Substitutions in a minibinder against a Bacillota exonuclease domain

The target, an exonuclease domain-containing protein from Bacillota, poses a problem of mixed chemistry. At this site, exposed aliphatic and aromatic side chains lie beside a cluster of acidic ones, so a binder has to cover greasy surface without cutting charged groups off from water or a polar partner.

Target sequence: MNLIVFDTETTGLTYGDEILQLSIIDGNGKLLLDQLFKPTHKKSWFEAQEIHKISPEMVKNCPNISDYKKQIQKIVNQSELLVGYNINFDITFLENIGINFEGKKTIDIMKAFAPVYGEWSEYFGDYKWQKLTTCAAYFGYNYCPHLALEDVKATLYAYNKLKQLNKLDGYYETVNYTEDFWN

The starting minibinder, with 73 residues and three helices: MTREEQIEVARKLFPRFKPEITRDAEADGFSEEETARIVAKWLLLAADRFNHIYPGLDLTQEELHALMREQLQ

Structure prediction before any mutation:
């Protein structure tokens, strides 16, 4: 299966925030992209920096992500399955830079793992979503969290474990731009 | 940090998201209706990713969605 796993590090969580790092691996764990970007508008991101350790100094001479739009779109277009951990977050940031995901098949490992971990939420009437570190520990995968490349490797490992357990059925989705406002 | 202290920190941070999203969406020329939809979408995304960005916080999905719903009132 021709799949990719991707993850982003960002300046923050809002519409006006920007991608600082994009990491993409294939289904064999081969690196396709691991690139730092200089944001166009954001000059500092203290809270995010505490987590991912990407400083303004580290990216000051990096390219803008717009220079990579065609390369990113090609990688997405050539894949048959998009794999991520909380993948809608990463997709939404990439859509903001103009990447088109229409018709792409996706799977969110966070959602597929939740019932396997089995912690119920009375508030949602469903299983609680777990952090990637919890998911990785559940399957015995040791890694250095909060590094985008390490996060995609951990996500691929969890994907393979869930596939071996036949726990991916029903979690595949297709991106569909039926809502005019967001397209 | 205790659970209660984490919730209180999040209660101080979450109210910053709506005005920031609104300002940036309006600067990009979106209407009031379009901006409200952008706000709702991005508050949900923020709630789902919150612990990834804010150091020392480990709130549950339930707690984060409750904070998001307060902002959508």
């Amino acid at each position: 299966m021709n799949l990719i796993v991707f993850d982003t590090e960002t300046t923050g969580l809002t519409y006006g925030d920007e991608i600082l790092q994009l990491s993409i691996i294939d289904g064999n764990g081969k690196l396709l992209l691991d690139q730092l970007f200089k944001p166009t508008h954001k000059k500092s991101w203290f809270e995010a920096q505490e987590i991912h350790k990407i400083s303004p100094e580290m990216v000051k001479n990096c390219p803008n992500i717009s220079d990579y739009k065609k390369q990113i779109q090609k990688i997405v277009n050539q894949s048959e399955l998009l794999v991520g951990y909380n993948i809608n977050f990463d997709i939404t940031f990439l859509e903001n830079i103009g990447i088109n995901f229409e018709g792409k098949k996706t799977i969110d490992i966070m959602k597929a793992f939740a019932p396997v971990y089995g912690e119920w939420s009375e508030y949602f009437g469903d299983y609680k979503w777990q952090k990637l570190t919890t998911c990785a520990a559940y399957f015995g995968y040791n890694y250095c969290p909060h590094l985008a490349l390490e996060d995609v490797k951990a996500t691929l490992y969890a994907y393979n474990k869930l596939k071996q357990l036949n726990k991916l059925d029903g979690y595949y989705e297709t991106v569909n731009y039926t809502e005019d406002f967001w397209n | 940090m205790t659970r209660e202290e984490q919730i209180e920190v999040a209660r101080k941070l979450f109210p910053r998201f709506k005005p920031e999203i609104t300002r940036d969406a309006e600067a990009d020329g979106f209407s009031e209706e379009e901006t409200a939809r952008i706000v709702a979408k991005w508050l949900l995304l923020a709630a789902d990713r919150f612990n990834h960005i804010y150091p020392g916080l480990d709130l549950t999905q339930e707690e984060l969605h409750a904070l998001m719903r307060e902002q959508l009132q």

Every structure and outcome here comes from computation, with no affinity measured. Each mutant is built from the best design so far, called the parent, and compared with it.

The first mutant carries Q6K in helix 1, where the binder's Gln6 makes no lasting contact with the target. With this substitution, the complex is predicted to form more readily. Lys6 makes no lasting contact either, but elsewhere the binder's Ile53 now rests against target Glu47, its Gln61 hydrogen-bonds to the backbone of target Trp129, and its Arg49 loses a salt bridge to target Asp90. The effect appears indirect, with no clear cause. Q6K is carried forward.

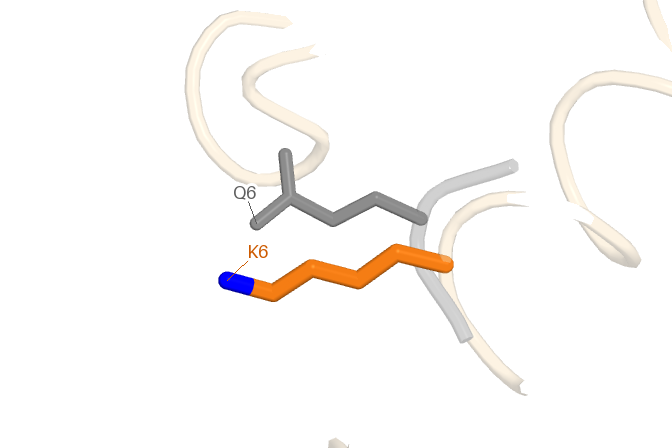
Q6K, with the old side chain gray and the new one orange; target residues, blue in these close-ups, are too distant to be drawn here. These views use one predicted model apiece and draw its polar contacts as dashes; the description keeps to bonds found in a majority of the models.

P19A replaces the binder's Pro19, another helix 1 residue without a steady partner on the target. This variant is predicted to be a much stronger binder than the parent. Ala19 gains no contact that would explain the result. Proline lacks the backbone NH needed for helical hydrogen bonding, whereas alanine favors helices, so the substitution may steady the helix that presents neighboring residues to the target. This mutant becomes the parent.

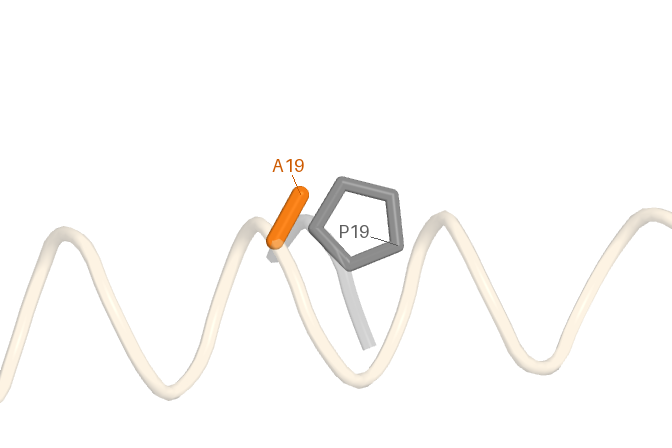
P19A, with no target residue near enough to be drawn.

R49L changes the binder's Arg49 in helix 2, which lies against target Leu13 and Phe89 in the parent. The substitution is expected to lower affinity sharply. Leu49 keeps Phe89 and meets target Asn86 but leaves Leu13, and the binder's His52 loses its hydrogen bond to target Glu9. Arginine probably suits this spot because its long stem covers hydrophobic surface while its charged tip complements nearby acids, and leucine offers no such charge. Arg49 stays.

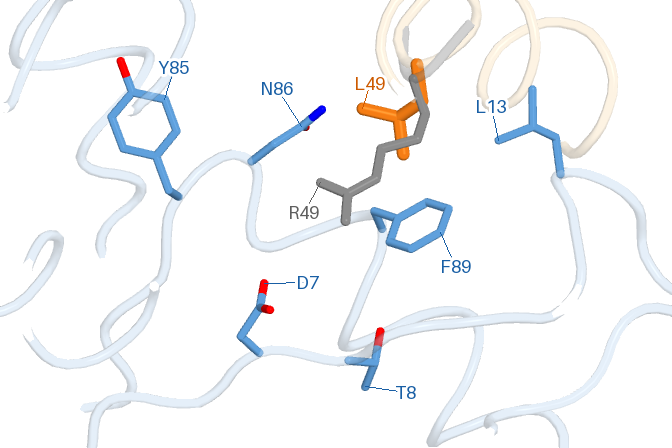
R49L, with target Asp7, Leu13, Asn86 and Phe89 among the residues drawn.

W42Y alters the binder's Trp42, whose ring extends from helix 2 to target Leu13, Thr14, Tyr15, Thr92 and Phe93. With tyrosine in place, predicted binding is maintained. Tyr42 gives up Leu13 and Phe93, but both it and the binder's Lys41 pick up target Trp182. The new packing may offset what the smaller ring leaves uncovered. The parent is kept.

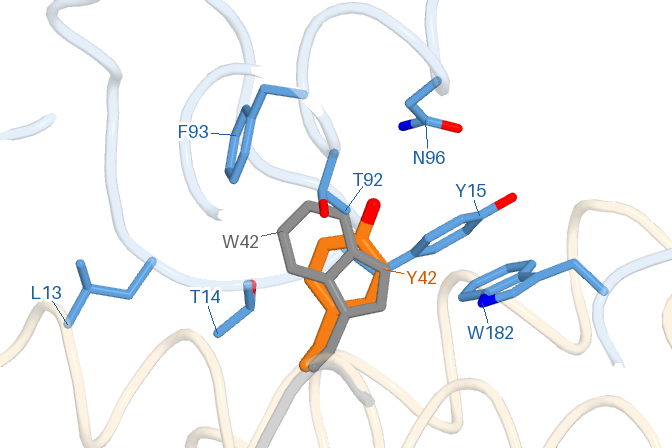
W42Y amid target Leu13, Thr14, Tyr15, Thr92, Phe93, Asn96 and Trp182.

The next mutant combines I53R and Q61Y. In helix 2, the binder's Ile53 touches target Leu13, Glu47 and Ala48, while its Gln61 in helix 3 lies against target Phe124 and Trp129. In the computed comparison, the double mutant performs like the parent. Arg53 keeps the isoleucine's partners and adds target Gly12, whereas Tyr61 retains only Trp129. The binder's Lys41 also reaches target Phe181, and its His52 loses the hydrogen bond to target Glu9. Gains and losses may cancel, and neither substitution is adopted.

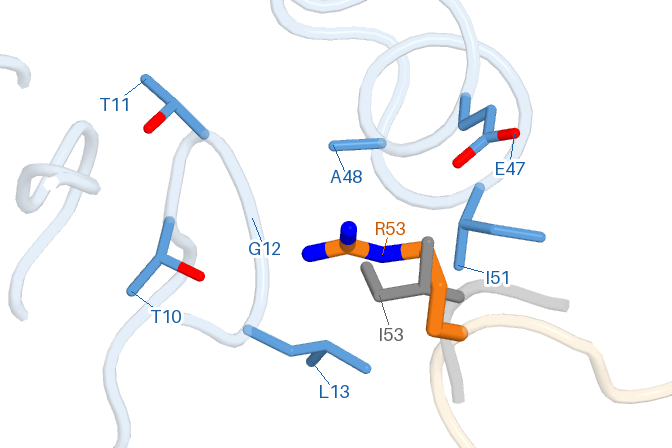
I53R beside target residues including Gly12, Leu13, Glu47 and Ala48.

A40E and I53F come together in helix 2. The binder's Ala40 has no regular target contact, and its Ile53 again starts against target Leu13, Glu47 and Ala48. The modeled complex suggests that the pair tightens binding. Glu40 finds no steady partner, while Phe53 covers target Gly12, Leu13 and Ala48. A flat ring could fit well over the backbone that glycine leaves exposed, but Glu40 might also contribute through surface charge, and the two effects cannot be separated. Both pass into the new parent.

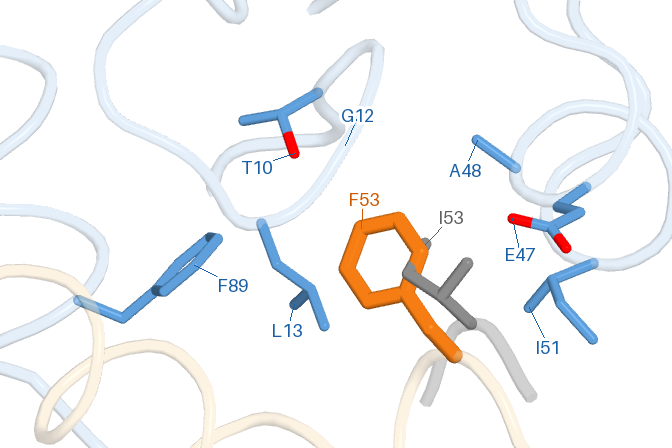
I53F with nearby target residues, including Gly12, Leu13, Ala48 and Ile51.

F30Y and E63L change the binder's Phe30, a loop residue that only grazes target Tyr15, and its Glu63, which has no persistent target contact from helix 3. After both substitutions, the complex is predicted to form about as readily as before. Tyr30 still just brushes Tyr15, and Leu63 engages nothing on the target. Both positions seem too peripheral for these changes to matter, and the parent stands.

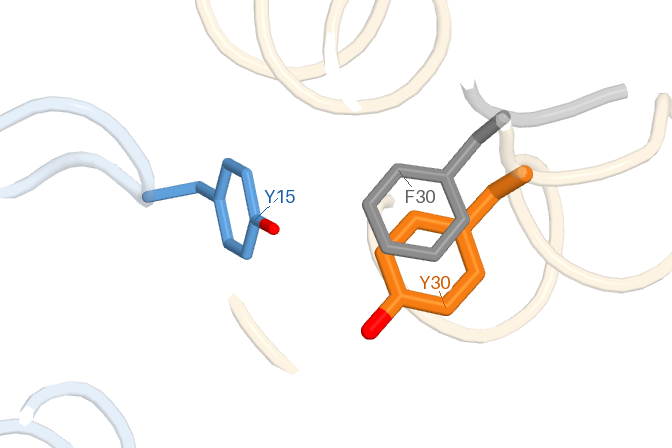
F30Y and target Tyr15.

A25W and A46W replace the binder's Ala25 in helix 1, which touches target Tyr15, and its Ala46 in helix 2, which touches target Leu13. The resulting variant is predicted to be by far the weaker binder. It cannot be placed reliably on the target, so its contacts are unknown. Tryptophan may be too large for a space that held a methyl group, though either position or both could be responsible. Both alanines are retained.

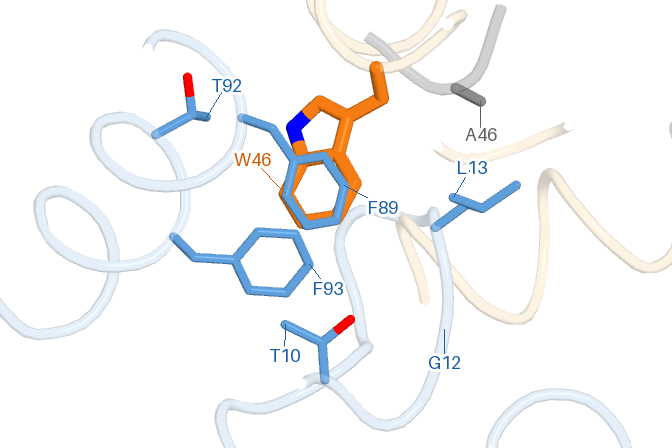
A46W overlaid on the parent's pose, near target Gly12, Leu13, Phe89, Thr92 and Phe93.

Q61F acts on the binder's Gln61, which in the current parent leans on target Trp129. The substitution is expected to leave affinity essentially intact. Phe61 keeps Trp129 and adds target Met110, while the binder's Lys41 meets target Thr92 and its Arg49 forms a salt bridge with target Asp90. Extra contacts need not improve a design, perhaps because burying groups also costs them their interactions with water. Gln61 remains.

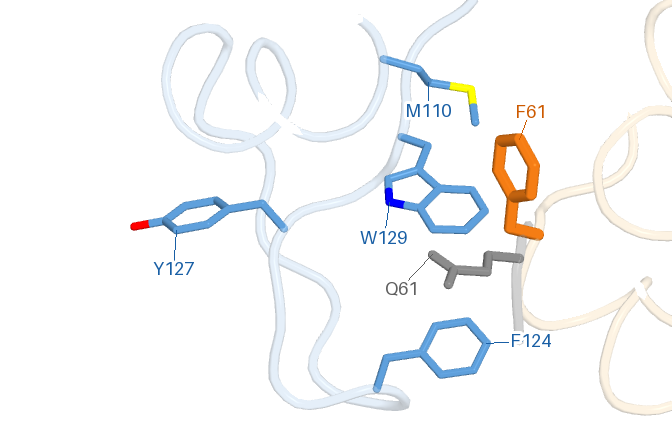
Q61F with target Met110, Phe124, Tyr127 and Trp129.

K6R returns to the binder's Lys6, still without a stable target contact. With arginine there, binding is predicted to hold level. Arg6 likewise has no partner across the interface, and exchanging one long, positive side chain for another probably changes little. The parent keeps lysine.

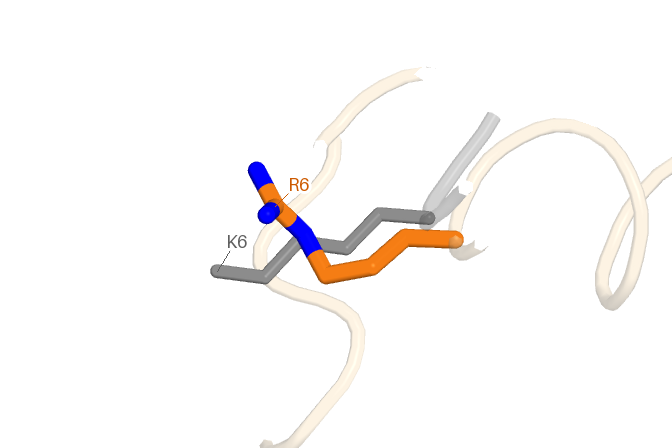
K6R, with no target residue within drawing distance.

A25F changes only the binder's Ala25, the helix 1 residue that meets target Tyr15. In the prediction, this mutant falls far short of the parent. No trustworthy bound arrangement emerges, so the explanation is tentative: a rigid ring may crowd Tyr15 or disturb the binder's own packing. This makes A25W a plausible culprit in the double tryptophan mutant, without clearing A46W. The substitution is dropped.

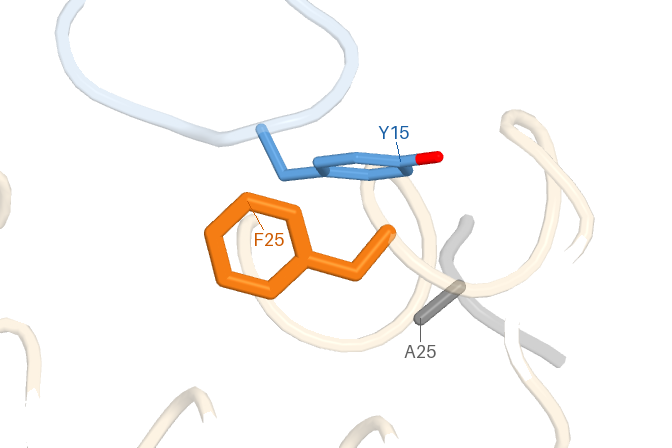
A25F overlaid on the parent's pose, beside target Tyr15.

A25L puts leucine at the same contact between binder Ala25 and target Tyr15. Modeling suggests that binding does not appreciably change. Leu25 touches Tyr15, while the binder's Ile21 and Ile38 both lose their contact with that ring. The position apparently tolerates a moderately larger aliphatic side chain better than an aromatic one, but leucine seems only to take over packing that its neighbors supplied. Ala25 stays.

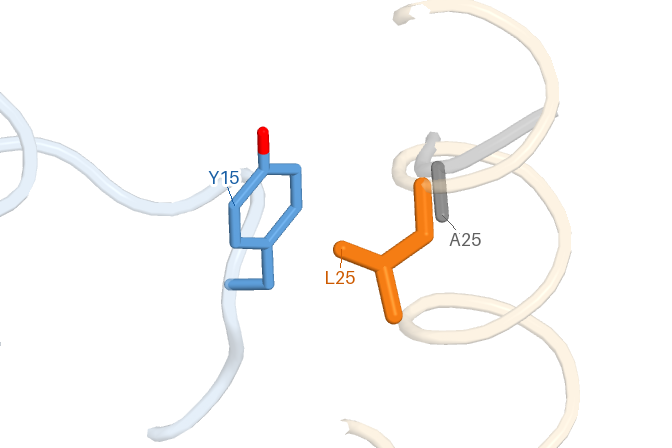
A25L next to target Tyr15.

Y54Q is paired with Q61Y. The binder's loop residue Tyr54 both lies against target Glu47 and hydrogen-bonds to it, and its Gln61 contacts target Trp129. If the binder takes both substitutions, the complex is expected to form less readily. Gln54 hardly reaches Glu47, although Tyr61 touches target Phe124 and Trp129 and the binder's Arg49 gains a salt bridge to target Asp90. Earlier mutants with aromatic residues at position 61 are neutral, so losing Tyr54 is the likelier cause, though Y54Q is not tested alone. The parent is unchanged.

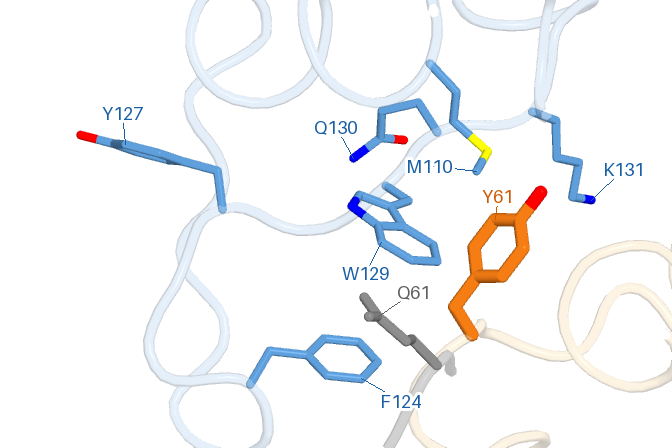
Q61Y among target residues including Met110, Phe124, Trp129 and Lys131.

D58Q removes the charge of the binder's Asp58, a loop residue that forms a salt bridge with target Lys131. The variant is computed to bind neither more strongly nor more weakly than the parent. Gln58 has no lasting target contact. The ion pair may be worth little because water can solvate both partners when they separate. D58Q is not carried forward.

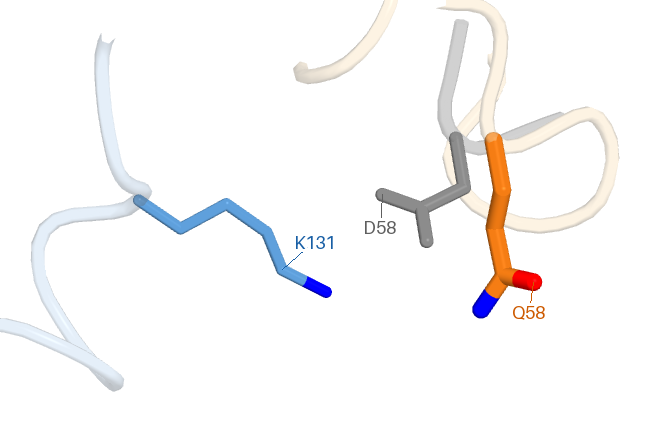
D58Q and target Lys131.

W42N places a small amide where the binder's Trp42 spans target Leu13, Thr14, Tyr15, Thr92 and Phe93. This is expected to reduce affinity greatly. Asn42 holds on to Tyr15 alone, and a new salt bridge from binder Lys41 to target Glu95 does not make up the difference. Taken with the tolerated tyrosine, the result suggests that this position needs a broad ring to bridge the target's loop and helix. Trp42 is kept.

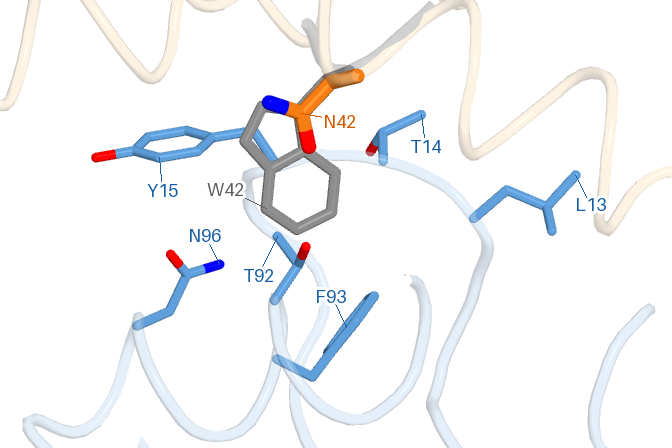
W42N with target Leu13, Thr14, Tyr15, Thr92, Phe93 and Asn96.

D48M replaces the binder's Asp48 in helix 2, which sits against target Trp129 and makes a backbone hydrogen bond with target Asn86. With methionine there, binding is predicted to be maintained. Met48 keeps Trp129 but loses the hydrogen bond, and the binder's His65 gains contact with target Tyr123. Nonpolar packing may compensate for the lost polar interaction. The parent is retained.

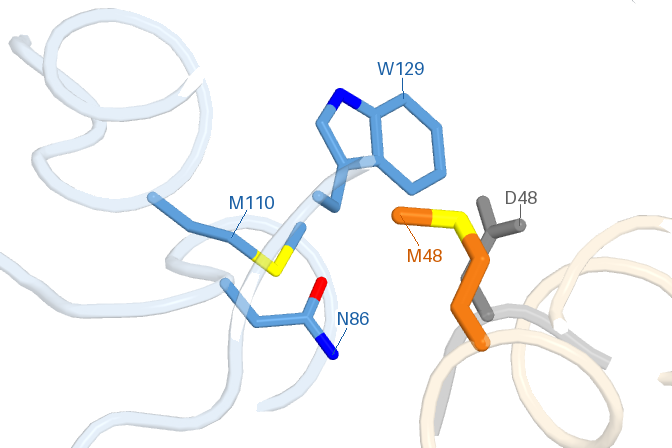
D48M near target Asn86, Met110 and Trp129.

The best design overall carries Q6K, P19A, A40E and I53F. It is predicted to bind far better than the starting design, and its interface is modeled with confidence.

Final sequence: MTREEKIEVARKLFPRFKAEITRDAEADGFSEEETARIVEKWLLLAADRFNHFYPGLDLTQEELHALMREQLQ

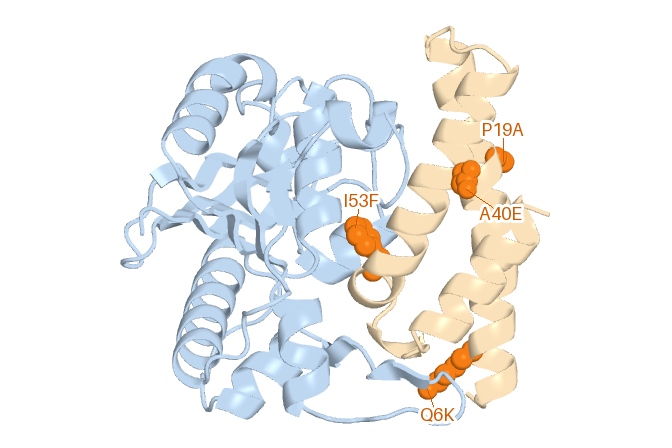
The whole final complex, with the target pale blue, the binder pale orange and the side chains changed by Q6K, P19A, A40E and I53F as orange spheres.

The predictions favor a binder that closely covers the target's loop from Gly12 to Tyr15 and the adjoining helical surface at Phe89, Thr92 and Phe93. On the binder, that means a large aromatic residue at position 42, either tryptophan or tyrosine, and arginine at 49, which in the final model combines hydrophobic packing with a salt bridge to target Asp7. Binder Phe53 over target Gly12, Leu13 and Ala48, and binder Tyr54 against target Glu47, also appear favorable, although the evidence for each comes from a double mutant. Away from the contacts, the predictions prefer alanine to proline at binder position 19 and lysine or arginine to glutamine at 6.

They disfavor a small polar residue at binder position 42, leucine at 49 and aromatic bulk at 25, where alanine or leucine fits. Keeping position 46 small is prudent, though less firmly supported. The changes tried at binder positions 30, 48, 58, 61 and 63 bring no evident gain in predicted binding, so the priority is to preserve the central aromatic and arginine contacts and the helices that present them.